Editing a nanobody against a bacterial nucleotidyltransferase domain

The surface this nanobody covers is mostly helical, with leucine, isoleucine and phenylalanine side chains set among polar groups and flanked by lysines. It belongs to a bacterial polymerase beta nucleotidyltransferase domain-containing protein. Every structure and effect described here is a computer prediction, judged at the binding interface, and none has been measured.

The target sequence: MNKIIYLISTHINIFELFTEVYIFGSIVKNSEFPNDIDLLLVYEEYTKEIENEKNIIDEFLATLFKLEIDITLLSEKELMQTNFLEKISFNYQKLK

The starting nanobody: EVQLVESGGGLVQAGGSLRLSCVASGIIDDDTPMAWYRQPPGNERDWVATIPGRLTMYADSVKGRFTVSRDNAKNTLYLQMNSLEPEDTATYYCWDIDKDIWGQGTLVTVSS

The two are predicted to dock like this:
């Protein structure tokens, strides 16, 4: 298992406010040296707490991995309506 | 090559406290992300706490009871464990995340 994926998976409780969590991009395509970490965080209802938690997660993971963290936030409705997972050709790993 | 040596484990009664140490043979400072994990008998290794710099994150099962810290002058990572429960019984490992180096572990047994 990739170390980045392992660390995020063992720290899954940092995403408790989100209903689904996906990692995608170069890390999933077996890039040995990703330039960044791409996350999709899915929420039910947008709140100030969701925004604050996204910023905390961003800071923690960026400090932990010393990489840029690219977070995409979608509601459950937006996830279905945008076909985001299809647009990334299902090249992702669902963590939550 | 950095080596990590954990110590401070032992037998303690429920409700008690222990402080674990992880001494590095090389530099571990604020630019060295470190973590504590534990392996209960017969189970897989579980996350306990992570300190990537000055930030700290804890597993839900230990929040409020455990505190991770480091002493950069001594190249030492600490885990203060309070209000210990039998479910905390495990071998505790420190991890230098960047170097992917684990210590050999120190056994903590919490009796009821």
């Amino acid at each position: 298992m990739n170390k980045i994926i392992y660390l995020i998976s063992t720290h899954i409780n940092i995403f408790e406010l989100f209903t689904e969590v996906y990692i995608f991009g170069s890390i999933v395509k077996n890039s040995e040296f990703p330039n960044d970490i791409d996350l999709l965080l899915v929420y039910e209802e947008y709140t100030k707490e969701i925004e604050n938690e996204k910023n905390i997660i961003d800071e923690f993971l960026a400090t932990l991995f010393k990489l840029e963290i690219d977070i995409t936030l979608l509601s459950e409705k937006e996830l279905m309506q945008t076909n985001f997972l299809e647009k990334i050709s299902f090249n992702y790993q669902k963590l939550k | 090559e950095v080596q990590l040596v954990e110590s401070g484990g032992g037998l303690v009664q429920a409700g008690g406290s222990l402080r674990l140490s992880c001494v590095a043979s090389g530099i571990i400072d604020d630019d060295t992300p470190m973590a504590w994990y534990r392996q209960p008998p017969g189970n897989e290794r579980d996350w306990v706490a992570t300190i990537p710099g000055r930030l700290t994150m804890y597993a839900d099962s230990v929040k409020g009871r455990f505190t991770v810290s480091r002493d950069n002058a001594k190249n030492t990572l600490y885990l203060q464990m309070n209000s210990l429960e039998p479910e905390d019984t495990a071998t505790y490992y420190c991890w230098d995340i960047d170097k992917d180096i684990w210590g050999q572990g120190t056994l903590v047994t919490v009796s009821s």

Residues are numbered sequentially along each chain, without an antibody numbering scheme. The target offers one stretch running from Lys3 to Glu16 and another around Phe60, Thr63, Leu64 and Lys66. At the start, the binder's framework residues Tyr37 and Trp47 lie against target Thr10 and its neighbors, CDR2 covers His11, Asn13 and Phe60, and CDR3 reaches Lys3, Leu7 and Leu64. Both CDR1 and CDR3 meet Lys66. Each variant is made from the running best and compared with it, and all edited positions are the binder's.

What happens with isoleucine in place of Thr32 in CDR1 and lysine in place of Arg54 in CDR2? The pair is computed to be unfavorable. Neither position holds a steady contact with the target, before or after. Next door, however, binder Pro33 loses target Leu64 and Lys66, and smaller shifts occur elsewhere. The edits may act indirectly through loop shape, though their effects cannot be separated.

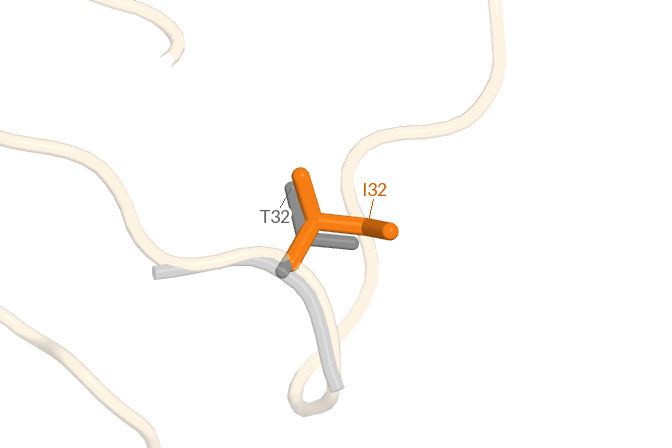
Isoleucine in place of Thr32, with no target residue near enough to draw; in the close-ups, old side chains are gray, new ones orange and target residues blue. Each close-up shows one of several predicted models, with close polar atoms joined by dashes; a bond that most other predictions lack is treated as absent in the text.

How does tyrosine fare in place of Pro33 in CDR1? It is computed to be strongly unfavorable. Proline nestles against target Leu64 and Lys66, whereas the tyrosine variant cannot be placed on the target with any confidence. A large aromatic ring probably needs more room than this spot offers.

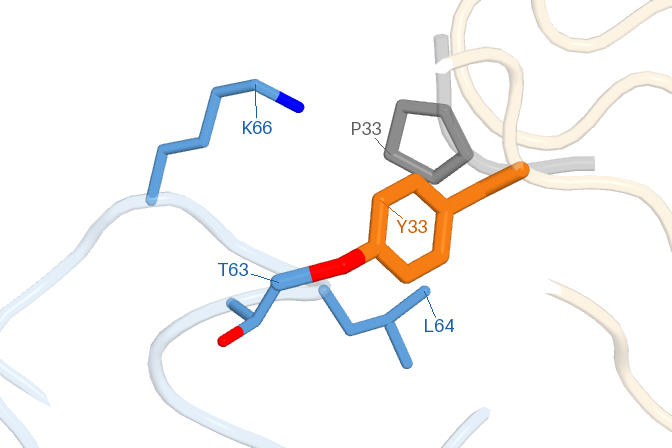
Tyrosine in place of Pro33, with target Thr63, Leu64 and Lys66.

What about asparagine in place of Asp31 in CDR1, together with isoleucine in place of Asp100 in CDR3? This variant is also computed to be very unfavorable. Asp31 hydrogen-bonds through its backbone to target Lys66, and Asp100 only grazes target Lys3. After the edits there is no reliable model of the complex. Both remove a negative charge near a lysine, but those contacts do not establish the cause or single out either edit.

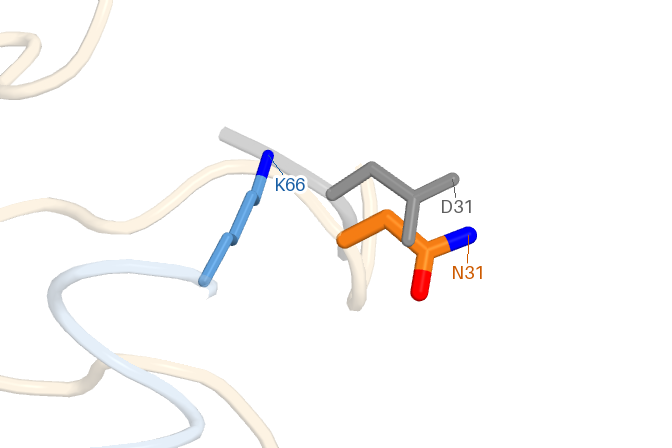
Asparagine in place of Asp31, with target Lys66.

Does phenylalanine in place of Tyr58 in CDR2 make a difference? It does: the edit is computed to be favorable, and it enters the running best. Both residues make the same backbone hydrogen bond to target Asn13, which needs no side-chain hydroxyl. Binder Tyr37 actually loses its hold on target Tyr6 and Thr10, so the contacts leave the gain unexplained.

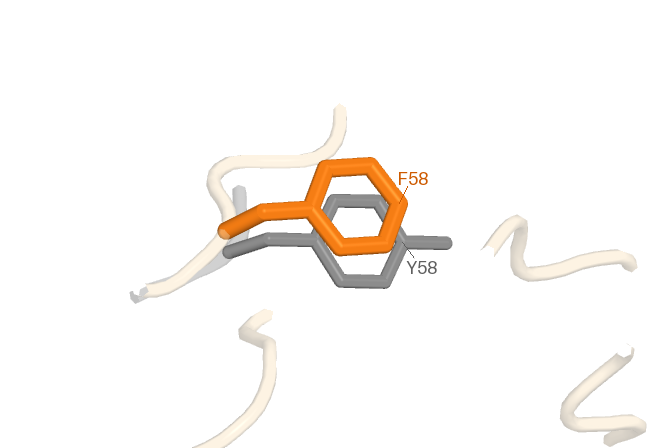
Phenylalanine in place of Tyr58, with no target residue close enough to show.

What comes of asparagine in place of Pro33 and alanine in place of Pro52 in CDR2? Together they are computed to be favorable, and both are carried forward. Asn33 keeps proline's contact with target Leu64 and adds hydrogen bonding to the backbone of Thr63 and Leu64. An amide can donate to the exposed carbonyls typical of a helix end, which proline cannot do. Ala52 touches only Leu64, where Pro52 also reached Phe60 and Thr63. Binder Tyr37 regains its contacts, while Trp47 and Met57 give up target Asn13 and Ile14, respectively. The new hydrogen bonding is a plausible source of the gain, but the credit belongs to the pair.

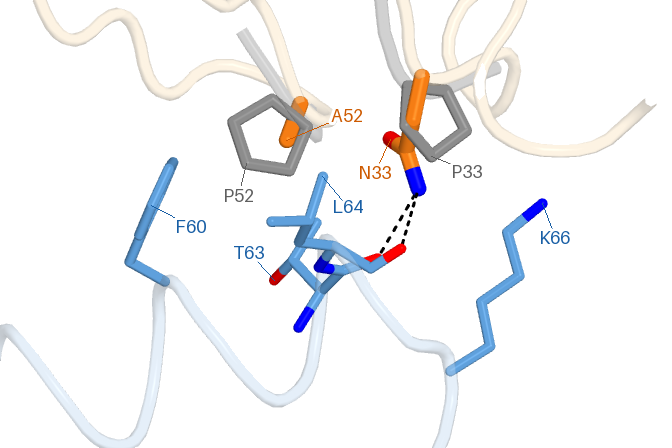
Asparagine in place of Pro33 and alanine in place of Pro52, with target Phe60, Thr63, Leu64 and Lys66.

How does the design respond to phenylalanine in place of Asn33 and isoleucine in place of Leu55 in CDR2? The result is computed to be highly unfavorable. Asn33 bonds to the target backbone and Leu55 rests on target Glu59 and Phe60, but the variant has no trustworthy binding arrangement. Phenylalanine lacks the amide and brings bulk much like the earlier tyrosine, making it a suspect, although the isoleucine may contribute.

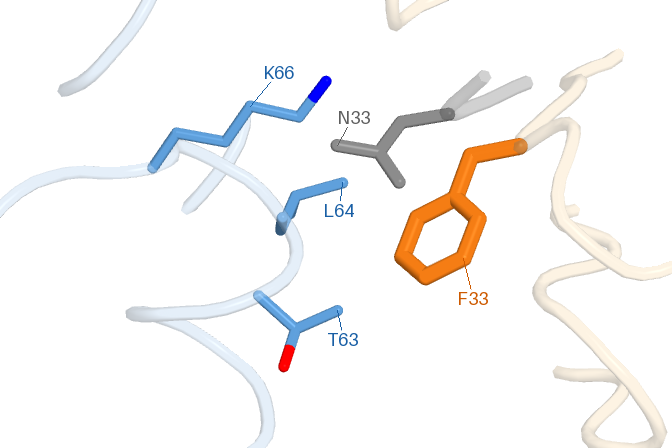
Phenylalanine in place of Asn33, with target Thr63, Leu64 and Lys66.

And if phenylalanine in place of Asn33 comes with serine in place of Asp98 in CDR3? This combination, too, is computed to be strongly unfavorable. It removes both the amide that bonds to the target backbone and the carboxylate that forms a salt bridge with target Lys66, and the prediction no longer settles on a dependable complex. An aromatic ring at 33 is the recurring feature, so the salt bridge's own worth remains unknown.

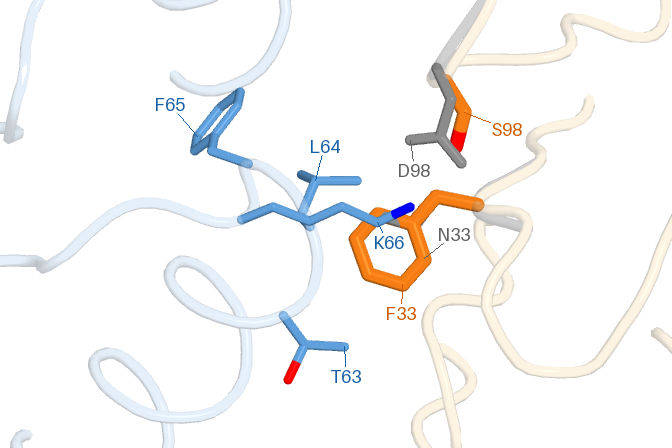
Phenylalanine in place of Asn33 and serine in place of Asp98, overlaid on the earlier design's pose, with target Thr63, Leu64, Phe65 and Lys66.

What does methionine do in place of Phe58? It is computed to be about neutral, and phenylalanine stays. The backbone hydrogen bond to target Asn13 fades to a glancing contact at no evident cost, and an aromatic ring seems unnecessary here.

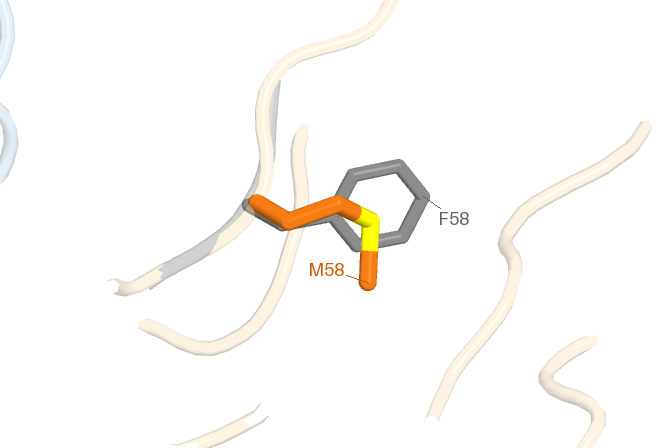
Methionine in place of Phe58, with no target residue within drawing range.

What follows from leucine in place of Ala52 and valine in place of Ile97 in CDR3? The computed effect is very unfavorable. Leucine reaches target Phe60 and Thr63 as well as Leu64, but its binder neighbors lose ground: Asn33 no longer packs against Leu64, nor Thr50 against Phe60, nor Leu55 against Glu59. The shorter Val97 keeps its backbone hydrogen bond to target Lys3 but falls away from Leu7 and Leu64. Crowding at 52, lost hydrophobic contact at 97, or both could be responsible.

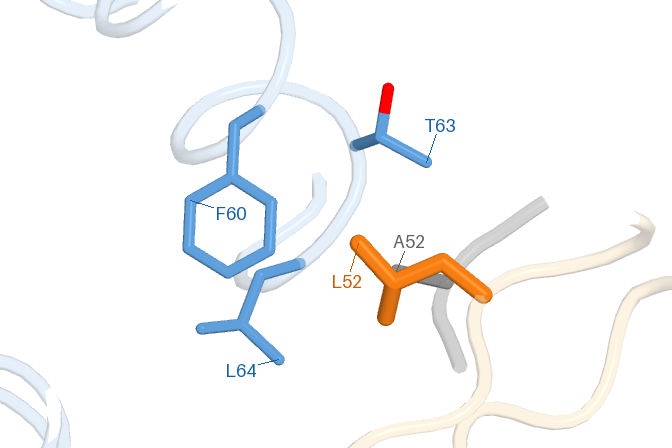
Leucine in place of Ala52, with target Phe60, Thr63 and Leu64.

Would glutamine in place of Gly53 in CDR2 change things? It is computed to make little difference and is not kept. Glycine only brushes target Thr63, while glutamine leans on it, as does binder Leu55 now. Binder Ala52 loses target Leu64, however, so the gains and the loss may cancel.

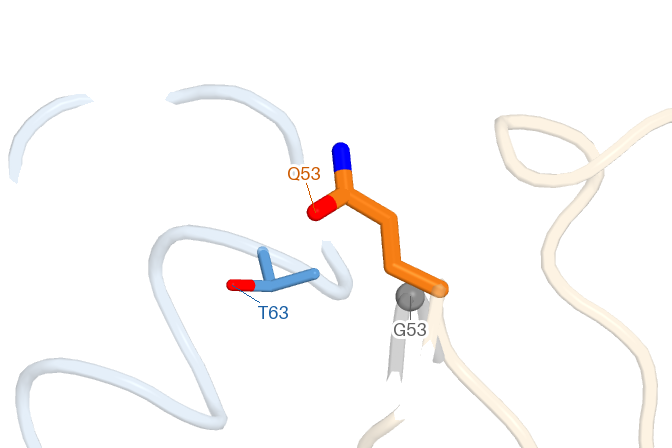
Glutamine in place of Gly53, with target Thr63.

How about threonine in place of Ala59 in CDR2? The edit is computed to be essentially neutral, leaving the running best unchanged. Either residue just skims target Asn13, and the added hydroxyl finds no partner on the target.

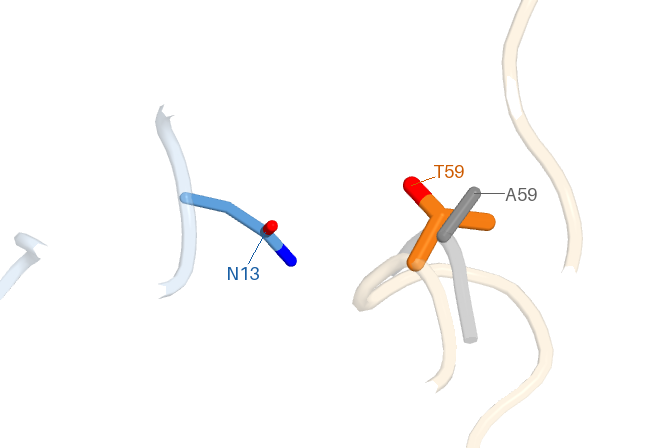
Threonine in place of Ala59, with target Asn13.

And serine in place of Ala59? Again the computed result is about even, and alanine remains. Contact with target Asn13 stays marginal, although binder Ala52 picks up target Phe60. This peripheral position appears to accept several small side chains.

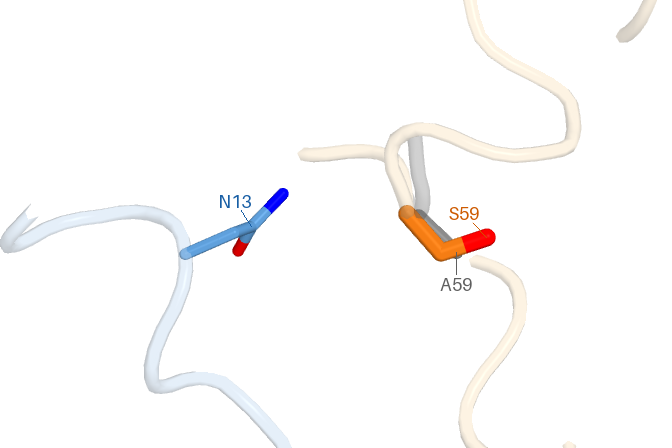
Serine in place of Ala59, with target Asn13.

What is the effect of tyrosine in place of Thr50 in CDR2? It is computed to be severely unfavorable. Threonine hydrogen-bonds to target His11 and fits against both His11 and Phe60. With tyrosine, the binder's position on the target becomes uncertain. A long, rigid side chain in the middle of the interface probably holds the surfaces apart.

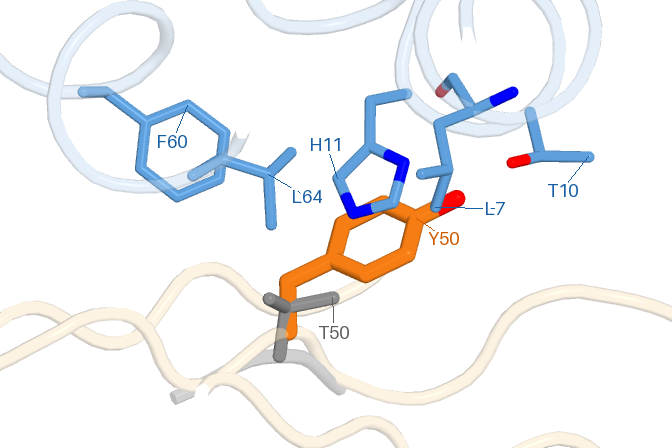
Tyrosine in place of Thr50, overlaid on the earlier design's pose, with target Leu7, Thr10, His11, Phe60 and Leu64.

Where does glutamine in place of Met57 in CDR2 lead? This edit is computed to be favorable and joins the running best. Methionine by now touches only target Phe60, while glutamine lies against both Phe60 and Ile14. Its carbon stem can cover hydrophobic groups while its amide tolerates water, which may suit this spot. Elsewhere, binder Ala52 gains target Phe60, Ile97 loses target Leu7, and Tyr37 trades packing on target Tyr6 and a hydrogen bond to Thr10 for a hydrogen bond to Tyr6. The benefit may therefore be spread across the interface.

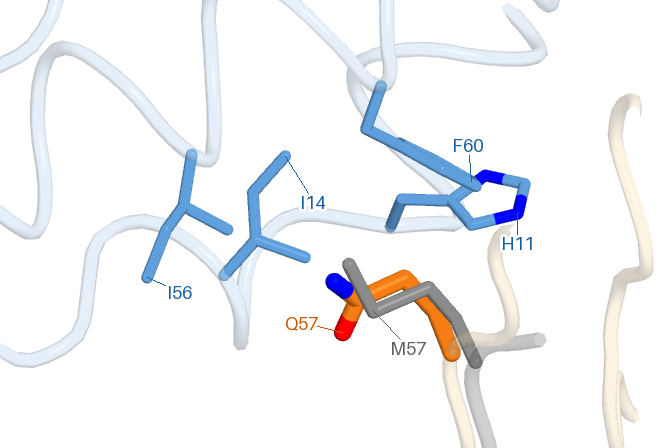
Glutamine in place of Met57, with target His11, Ile14, Ile56 and Phe60.

What happens with serine in place of Gly53? It is computed to be unfavorable. Serine hardly reaches target Thr63, just like glycine, while the shifts at binder Tyr37, Ala52 and Ile97 that accompanied Gln57 are reversed. Since the larger glutamine was tolerated here in the previous background, neither bulk nor a strict need for glycine explains the result well.

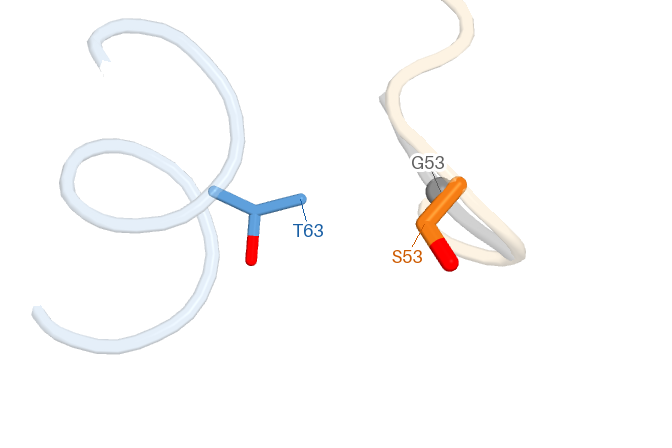
Serine in place of Gly53, with target Thr63.

How does arginine do in place of Asn33? The edit is computed to be strongly unfavorable. Arginine still touches target Leu64 and bonds to its backbone, but it loses the bond to Thr63 and brings a positive charge up against Lys66. Binder Asp31 also loses its backbone hydrogen bond to that lysine. Repulsion and excess length are likely causes, in keeping with the other large residues tried here.

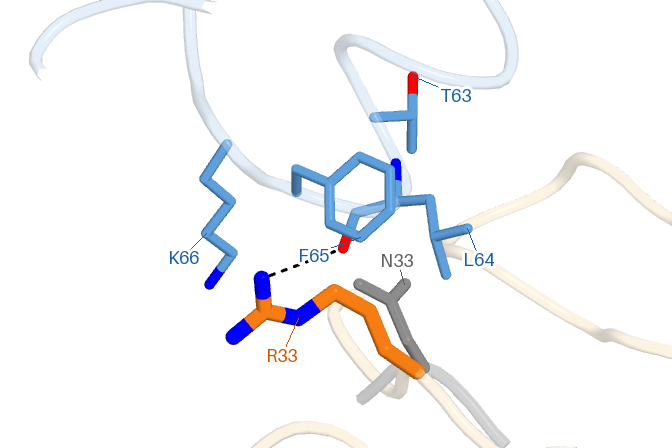
Arginine in place of Asn33, with target Thr63, Leu64, Phe65 and Lys66.

Does glutamate in place of Lys99 in CDR3 matter? Its computed effect is negligible, so lysine stays. Neither residue has a lasting contact with the target, which probably explains why even a charge reversal passes unnoticed.

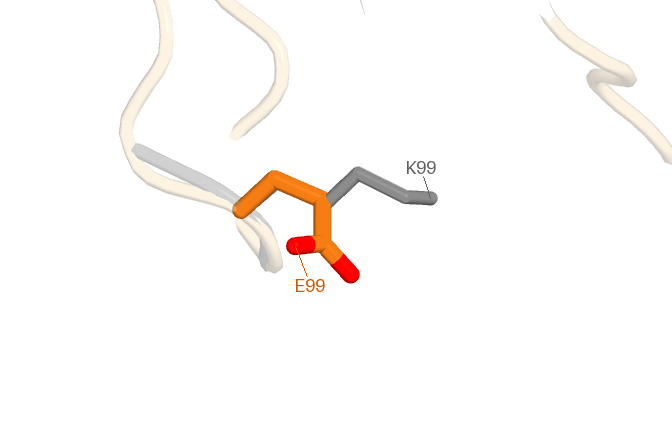
Glutamate in place of Lys99, with no target residue near enough to appear.

What about arginine in place of Asp31? This is computed to be roughly neutral, and aspartate is retained. The hydrogen bond to target Lys66 uses the binder's backbone and survives the swap. A negative charge at 31 thus seems dispensable, which casts doubt on its loss as the reason for the earlier result with Asn31 and Ile100.

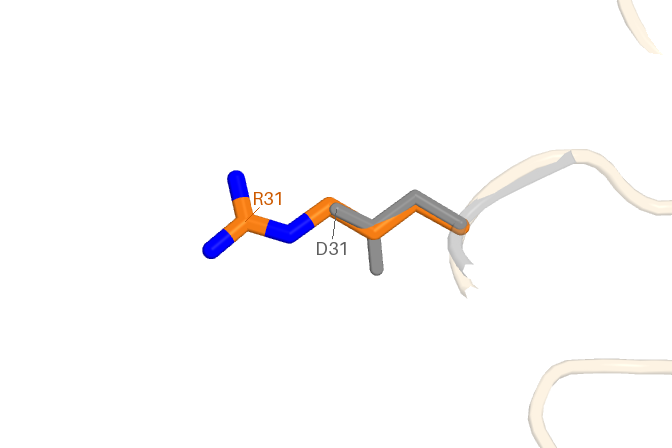
Arginine in place of Asp31, with no target residue close enough to draw.

What does isoleucine bring in place of Thr50? It is computed to be very unfavorable. Isoleucine contacts target Ile12, Phe60 and Leu64 but abandons His11, having no hydroxyl to offer it. Binder Tyr37 also loses its hydrogen bond to target Tyr6, and Trp47 slips off target Thr10. Taken with the tyrosine result, this suggests that the site needs a side chain that is both small and polar.

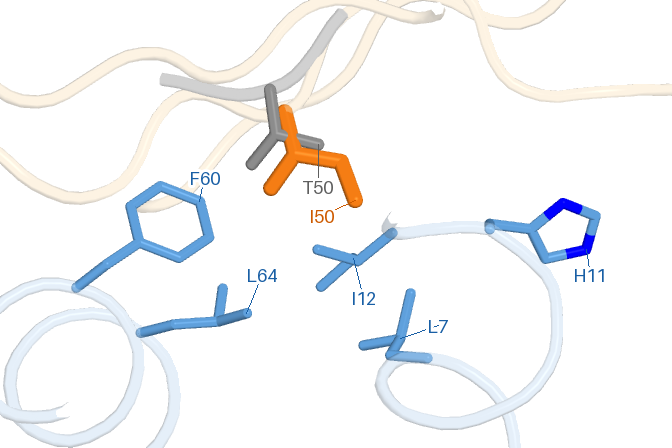
Isoleucine in place of Thr50, with target Leu7, His11, Ile12, Phe60 and Leu64.

The best design overall carries Asn33, Ala52, Gln57 and Phe58. It is computed to be far more favorable than the start, and its interface is predicted with confidence.

Its sequence: EVQLVESGGGLVQAGGSLRLSCVASGIIDDDTNMAWYRQPPGNERDWVATIAGRLTQFADSVKGRFTVSRDNAKNTLYLQMNSLEPEDTATYYCWDIDKDIWGQGTLVTVSS

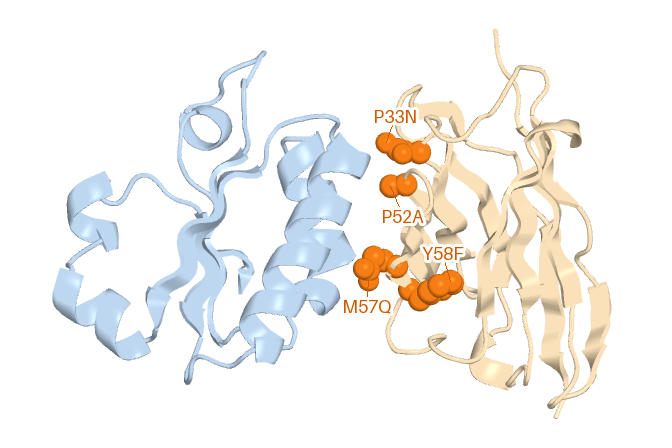
The whole final complex, with the target pale blue, the binder pale orange and side chains that differ from the start as orange spheres.

For this target, the predictions favor compact polar side chains at two binder positions: threonine at 50, bonding to target His11, and asparagine at 33, bonding to the backbone of target Thr63 and Leu64. Around these, they favor covering the target's hydrophobic patch, with alanine at 52 against Phe60 and Leu64, leucine at 55 against Phe60, and glutamine at 57 against Ile14 and Phe60. At 58 they prefer phenylalanine to tyrosine, with methionine about as good as phenylalanine.

The modelled interface also rests on binder Tyr37, Trp47 and Trp95 along the target's first helix, Asp60 at target Asn13, Ile97 at target Lys3 and Leu64, and Asp98 at target Lys66, though none of these was edited alone. Binder positions 31, 59 and 99 show some latitude. The predictions weigh against aromatic rings at 33 or 50, arginine at 33 beside the target's lysine, and serine at 53. They also discourage trading the hydrogen bond at 50 for hydrophobic contact, or enlarging 52 while shortening 97.